# Nanobody variants against a bacterial RidA family protein

The target is a bacterial RidA family protein: MNPSLTPIVLSNTSKKSTFSPAVRVGDLLFISGMTAVNDEHQIVGEDIVEQARFIYQKMDKVLRAAGLGFDSVIETHEYVTTLKDYDKTAEVRREVFNNGPYPAATGVQVAGLVRPGALIEISAIAYAGAEKGLAIAG

The starting nanobody, numbered sequentially like the target, is: EVQLVESGGGVVQPGRSLRLSCAASGFDFSIFIMHWVRQAPGKGLEWIGNIRLFGRTAYNPSLKSLVTISRDDSTNTLYLQMNSLRAEDTAIYYCARYDEISEIFDYWGKGTLVTVSS

Here is the predicted structure of the unmutated complex.
Amino acid sequence: MNPSLTPIVLSNTSKKSTFSPAVRVGDLLFISGMTAVNDEHQIVGEDIVEQARFIYQKMDKVLRAAGLGFDSVIETHEYVTTLKDYDKTAEVRREVFNNGPYPAATGVQVAGLVRPGALIEISAIAYAGAEKGLAIAG
Amino acid sequence: EVQLVESGGGVVQPGRSLRLSCAASGFDFSIFIMHWVRQAPGKGLEWIGNIRLFGRTAYNPSLKSLVTISRDDSTNTLYLQMNSLRAEDTAIYYCARYDEISEIFDYWGKGTLVTVSS
Repeated sequence: MNPSLTPIVLSNTSKKSTFSPAVRVGDLLFISGMTAVNDEHQIVGEDIVEQARFIYQKMDKVLRAAGLGFDSVIETHEYVTTLKDYDKTAEVRREVFNNGPYPAATGVQVAGLVRPGALIEISAIAYAGAEKGLAIAG
Repeated sequence: EVQLVESGGGVVQPGRSLRLSCAASGFDFSIFIMHWVRQAPGKGLEWIGNIRLFGRTAYNPSLKSLVTISRDDSTNTLYLQMNSLRAEDTAIYYCARYDEISEIFDYWGKGTLVTVSS
């Protein structure tokens, strides 16, 4: 399509899907919301912390396919079906973002998620120019 | 059922190196923080270190220069590399799974004995 919009395609992307794993526009990467579903359409993780860890493992693959890493992530949105143990997902963020600096974040409880068994869904925005600019002197 | 099985222990001479393995089964290994802990004869448990997402590690400061923890998620195996072994490193070495929700080690292996002796 336009050279200003580049879909990220993974090896397991279904041709029947109506969305891309991510879309690159200039220096910005818009990462689709992910749940802890594996390639066999099963939820991985019995609690919200385990599901969050799996989601970030999936997001790592998307980031790497775009030539980026978590140092480029500038914003996350988390959608949860329960607040039970949601505060414990902060440890996952410390692991993922290497104890900071952290992206901007929104976390909200929703009435439900599309994937049965999903407790949390995470989307993100990355900025290709941020990898070295997000480092905090110190 | 969750199982953790350590191996690779034995008698080694001081100054040598040894690599321990921990085979994991019954759970989604890649999404758990895994730890190594040891117990010397007549002493309490001593935390060695852990490995988290993306291979990031943390170590007991007193052991940091002597040990390296790694994992292979494709084989569900946790490793402990120990270098420049000393008599005081004689211990039973355990791998353990950390549960983020309860904040405890909920599963342990039976351990593997390492004896450092001439």

All structures and outcomes here are predicted by a structural model, and none has been verified by experiment.

## CDR3 and its neighbouring loops

The first variant, E100S, is a far better predicted binder than the starting nanobody. Glu100, in the binder's CDR3 loop, forms a salt bridge with target Arg53 but also lies against the negatively charged Glu91. Serine hydrogen-bonds to both and still touches target Val49, although binder Ile101 stops packing against target Lys88. Relief from charge repulsion probably outweighs the lost salt bridge. This variant becomes the reference, the best design so far, on which further mutations are made.

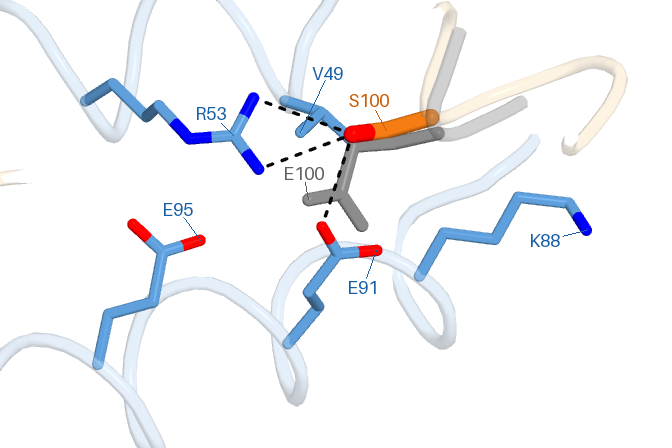
E100S is shown with the old side chain in gray, the new one in orange, and target Val49, Arg53, Lys88, Glu91 and Glu95 in blue. Here and below, any dashes link polar atoms that lie close in one sampled model; only those that persist from model to model count as bonds in the text.

R56L/I101L ranks far lower and is dropped. In the reference, CDR2 Arg56 hydrogen-bonds to the backbone of target Glu95 and touches Asn98, while CDR3 Ile101 rests against target Asp47 and Asp85. The model cannot place the variant reliably, so its contacts are unknown. A leucine side chain cannot supply arginine's hydrogen bond, but either mutation could be responsible.

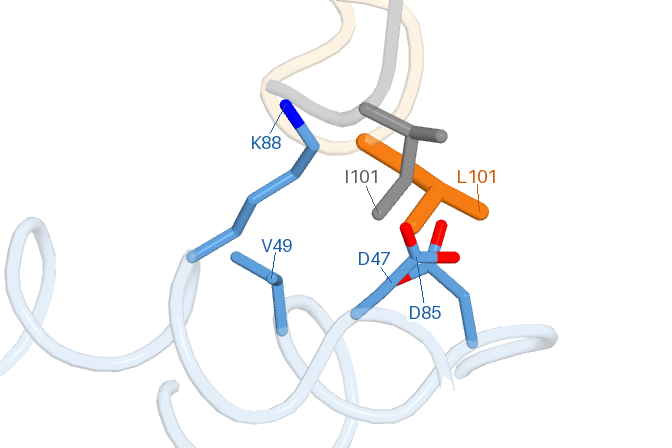
I101L is overlaid on the reference's pose beside target Asp47, Val49, Asp85 and Lys88.

I31V/R52K is predicted to boost binding, and both mutations enter the reference. In CDR1, the smaller Val31 keeps isoleucine's contacts with target Glu50 and Phe54 and gives up Val44. It also gains packing and a backbone hydrogen bond with target Arg53. In CDR2, Lys52 lies against target Glu95 as arginine did, preserving a positive charge beside that acid. The contacts change at position 31, but the paired test cannot assign the credit.

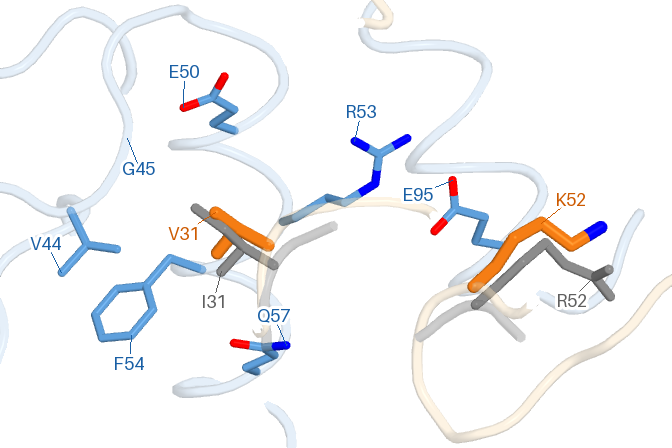
I31V/R52K is shown with target Val44, Glu50, Arg53, Phe54 and Glu95.

## Around target Glu95 and Val96

I33W/R56Q is predicted to be very damaging and is not kept. Replacing CDR1 Ile33 with tryptophan retains contact with target Arg53, reaches Glu91 and adds a hydrogen bond to Glu95. Binder Gln56 still bonds to the Glu95 backbone, but lacks arginine's charge and its hold on target Asn98. Binder Ser100 also loses touch with target Val49. The bulky ring may displace neighbouring loops, or the loss of arginine may dominate. Either way, new contacts do not guarantee a better design.

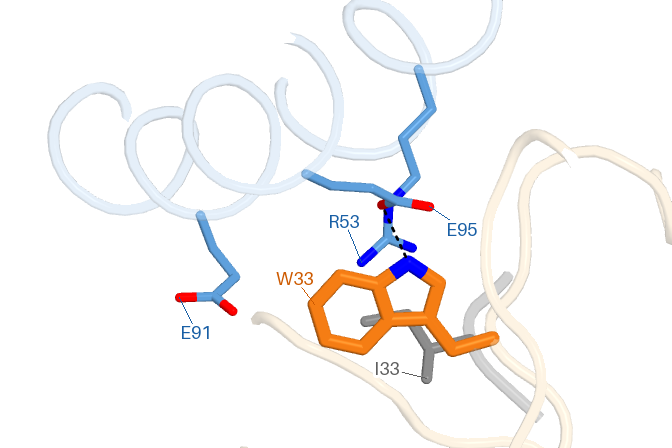
I33W is shown beside target Arg53, Glu91 and Glu95.

On its own, F54K makes a much poorer predicted binder, so the reference stands. The binder's Phe54, in CDR2, nestles against target Gln57, Asp60, Phe70 and Val96. Lysine might seem a good partner for Asp60, yet no dependable binding arrangement emerges. The likely explanation is that Phe70 and Val96 favor a nonpolar ring over a flexible, charged chain.

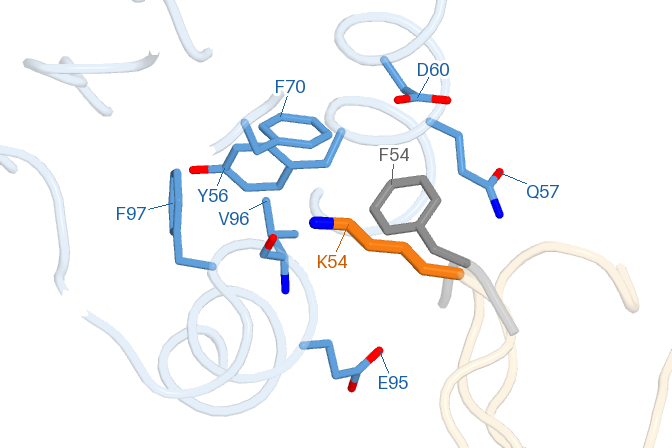
F54K is superimposed on the reference's pose near target Gln57, Asp60, Phe70 and Val96.

## The CDR3 tip

I101H ranks lower than the reference and is set aside. Histidine keeps the backbone hydrogen bond to target Lys88 and adds a bond to Asp85, while binder Glu103 gains packing against Lys88. However, isoleucine's contact with target Asp47 disappears, as does the hydrogen bond from binder Ser100 to target Arg53. The new polar interaction apparently does not repay these losses.

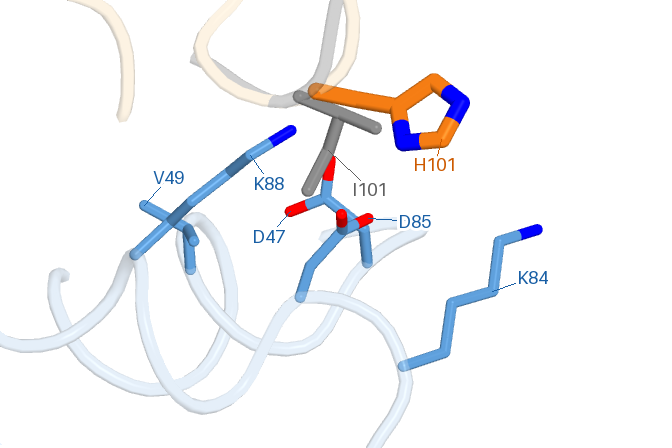
I101H is shown among target Asp47, Val49, Lys84, Asp85 and Lys88.

I101V is predicted to be tolerated, ranking about level with the reference. Like isoleucine, valine touches target Asp47 and Asp85 and bonds through its backbone to Lys88. Both side chains are nonpolar and branch close to the backbone, which may be the shape this site prefers. With nothing gained, Ile101 stays.

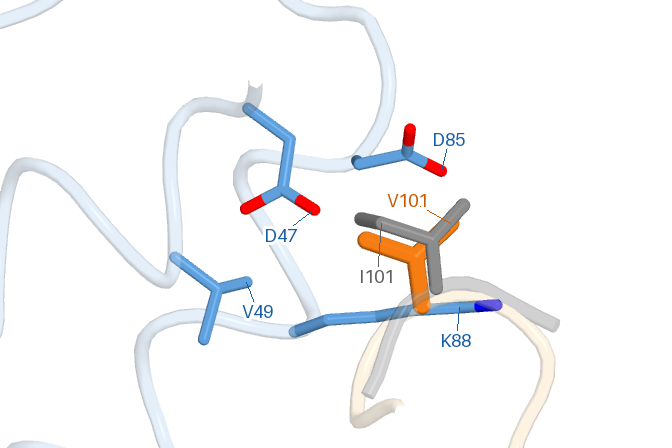
I101V is shown with target Asp47, Val49, Asp85 and Lys88.

## CDR2 and the flanks of CDR3

F54Y/R56H is predicted to diminish binding sharply and is discarded. The modelled complex is too uncertain for its contacts to be read. Tyrosine adds a hydroxyl that may be hard to accommodate near target Phe70 and Val96. Histidine, shorter than arginine and mostly neutral, may fail to reach target Glu95 and Asn98. This variant cannot separate the two possibilities.

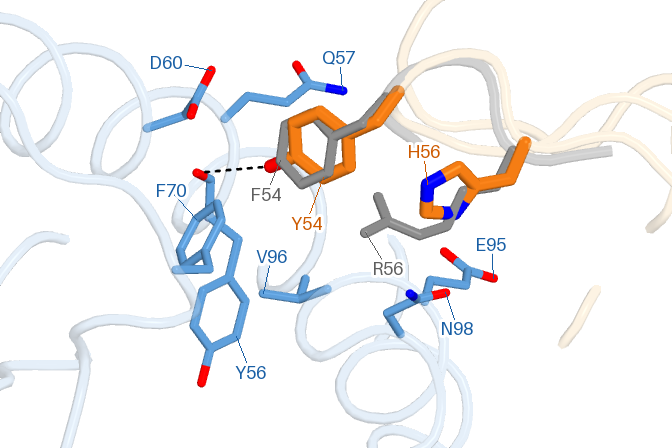
F54Y/R56H is shown with target Gln57, Asp60, Phe70, Glu95, Val96 and Asn98.

A58D/F105L is a better predicted binder and becomes the reference. Neither position 58 in CDR2 nor position 105 in CDR3 makes a consistent contact with the target, before or after mutation. An indirect effect on loop shape is possible, but the contacts do not explain the gain.

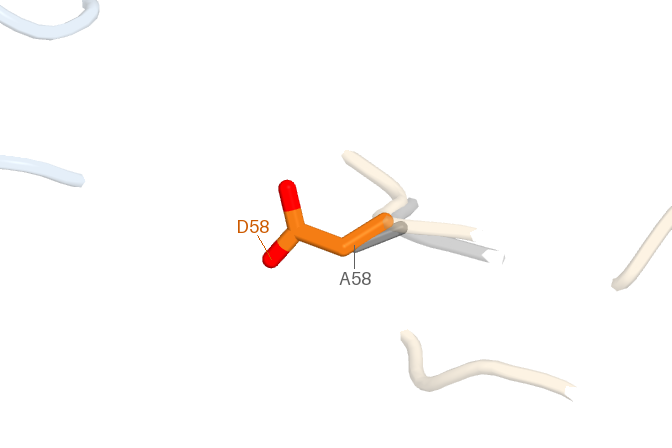
A58D is shown with no target residue near enough to draw.

With L53Q/S100Q, the design ranks far lower, and neither mutation is retained. In the reference, CDR2 Leu53 lies against target Arg53, Gln57 and Glu95, and CDR3 Ser100 fits beside target Val49 and Arg53. The variant has no reliable placement on the target. Leucine probably suits the hydrocarbon stems of those long polar side chains better than glutamine does, and glutamine may also crowd serine's site.

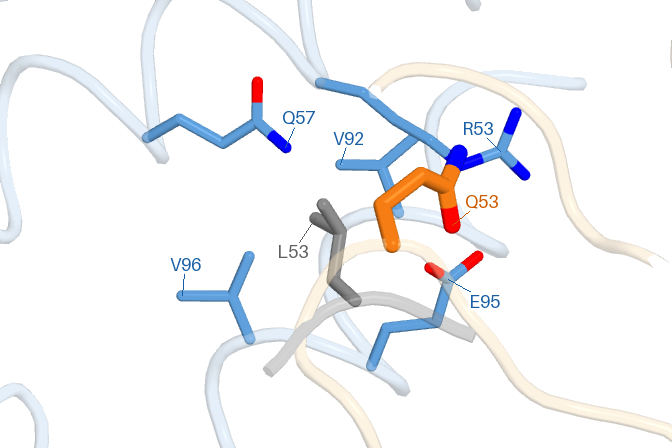
L53Q is laid onto the reference's pose among target Arg53, Gln57, Val92, Glu95 and Val96.

## CDR1 and its neighbouring loops

D28L/K52R is a poorer predicted binder, so Asp28 and Lys52 remain. Leucine in CDR1 touches target Val44 just as aspartate does, and the restored arginine in CDR2 still meets target Glu95. Binder Asp99 is no longer close to the like-charged target Glu50, which should help if anything. These contacts leave the decline unexplained.

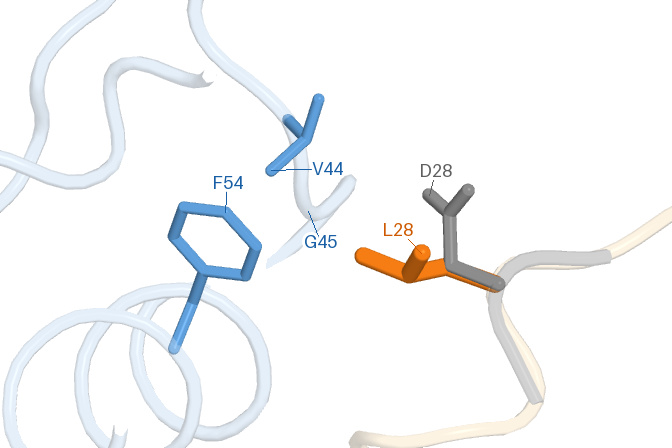
D28L is shown beside target Val44, Gly45 and Phe54.

S30I leaves predicted binding essentially unchanged and is not adopted. This CDR1 position hydrogen-bonds to target Gln57 through its backbone, so the bond survives the swap. Isoleucine adds packing against target Phe54 and Gln57, while binder Arg56 loses its packing against target Glu95. The gain and loss may offset each other.

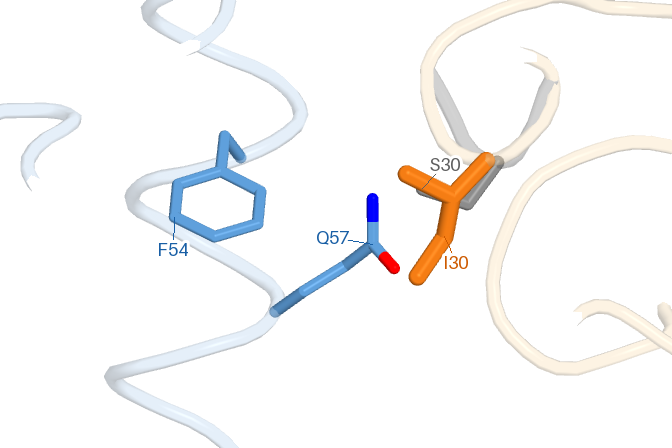
S30I is shown next to target Phe54 and Gln57.

F32P is predicted to diminish binding, and the reference keeps Phe32. The aromatic ring rests on target Glu50, whereas proline only grazes Glu50 and Arg53. Elsewhere, binder Arg56 stops packing against target Glu95, and binder Asp99 moves away from target Glu50. Losing the ring's surface, or constraining the CDR1 backbone with proline, could account for the drop.

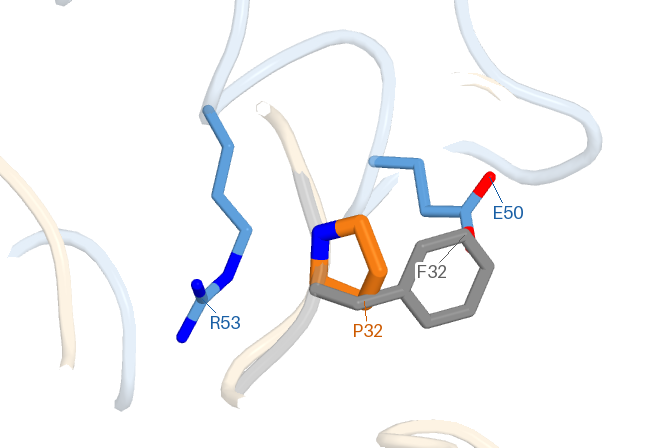
F32P is shown with target Glu50 and Arg53.

## CDR3 alongside CDR1

S102A ranks about the same as the reference, which keeps its serine. Neither side chain engages the target steadily from this CDR3 position, so the hydroxyl seems dispensable. Binder Asp99 again separates from target Glu50 without evident benefit.

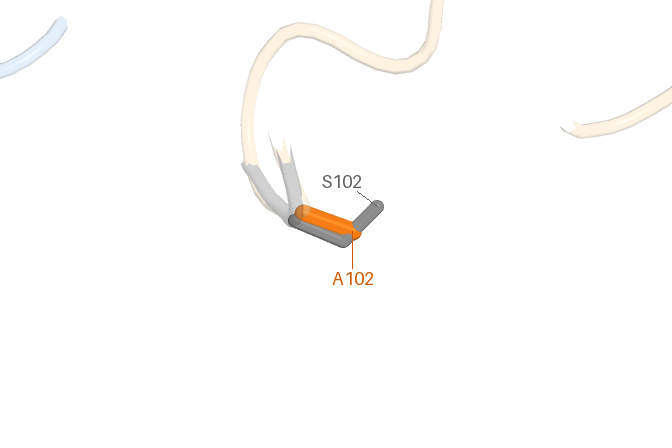
S102A is shown with no target residue within drawing range.

F32K/S100Y is predicted to be damaging and is not carried forward. Lys32 adds a salt bridge to target Glu50, while Tyr100 keeps serine's contacts and also packs against target Arg53. The costs appear elsewhere: binder Ile33 loses target Arg53 and Glu95, and binder Arg56 loses its packing against Glu95. Binder Asp28 gains a hydrogen bond to the backbone of target Gly45 but approaches the negative Glu50. The pair may shift the nanobody enough to spoil its wider fit.

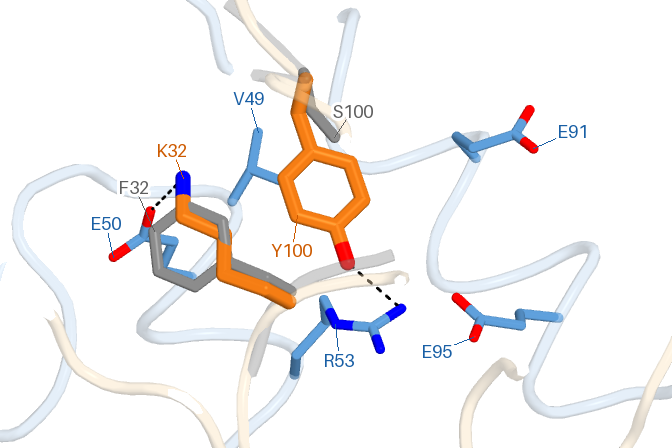
F32K/S100Y is shown with target Val49, Glu50, Arg53, Glu91 and Glu95.

## The whole interface

The best design overall, a far better predicted binder than the start, carries I31V/R52K/A58D/S100 and F105L, with Ser100 coming from E100S: EVQLVESGGGVVQPGRSLRLSCAASGFDFSVFIMHWVRQAPGKGLEWIGNIKLFGRTDYNPSLKSLVTISRDDSTNTLYLQMNSLRAEDTAIYYCARYDSISEILDYWGKGTLVTVSS

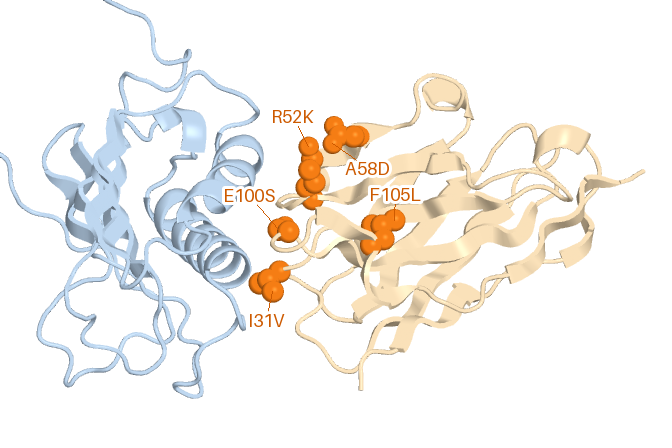
The final complex is shown with the target in pale blue, the binder in pale orange and the side chains that differ from the start as orange spheres.

The predictions favor a binder that surrounds target Arg53 and Glu95 with closely fitting side chains. In CDR2, the clearest preference is for Phe54 against target Phe70 and Val96. Nonpolar Leu53 and the long, positive Arg56 also appear worth keeping, although they are changed only in paired mutations. Lys52 supplies another positive charge beside target Glu95.

In CDR3, the model favors a small, neutral hydrogen-bonding residue at 100 and isoleucine or valine at 101, with Glu103 forming a salt bridge to target Lys88. In CDR1, Val31, Phe32 and Ile33 provide nonpolar packing around target Glu50 and Arg53. Binder positions 30 and 102 tolerate the mutations tried, and Asp58 with Leu105 is predicted to be advantageous without steady target contact.

On the binder, the predictions argue against an acid at 100, lysine at 54, histidine at 101 and proline at 32. Bulky rings at 33 or 100 also warrant caution, since the variants carrying them gain local contacts, lose others nearby and rank lower.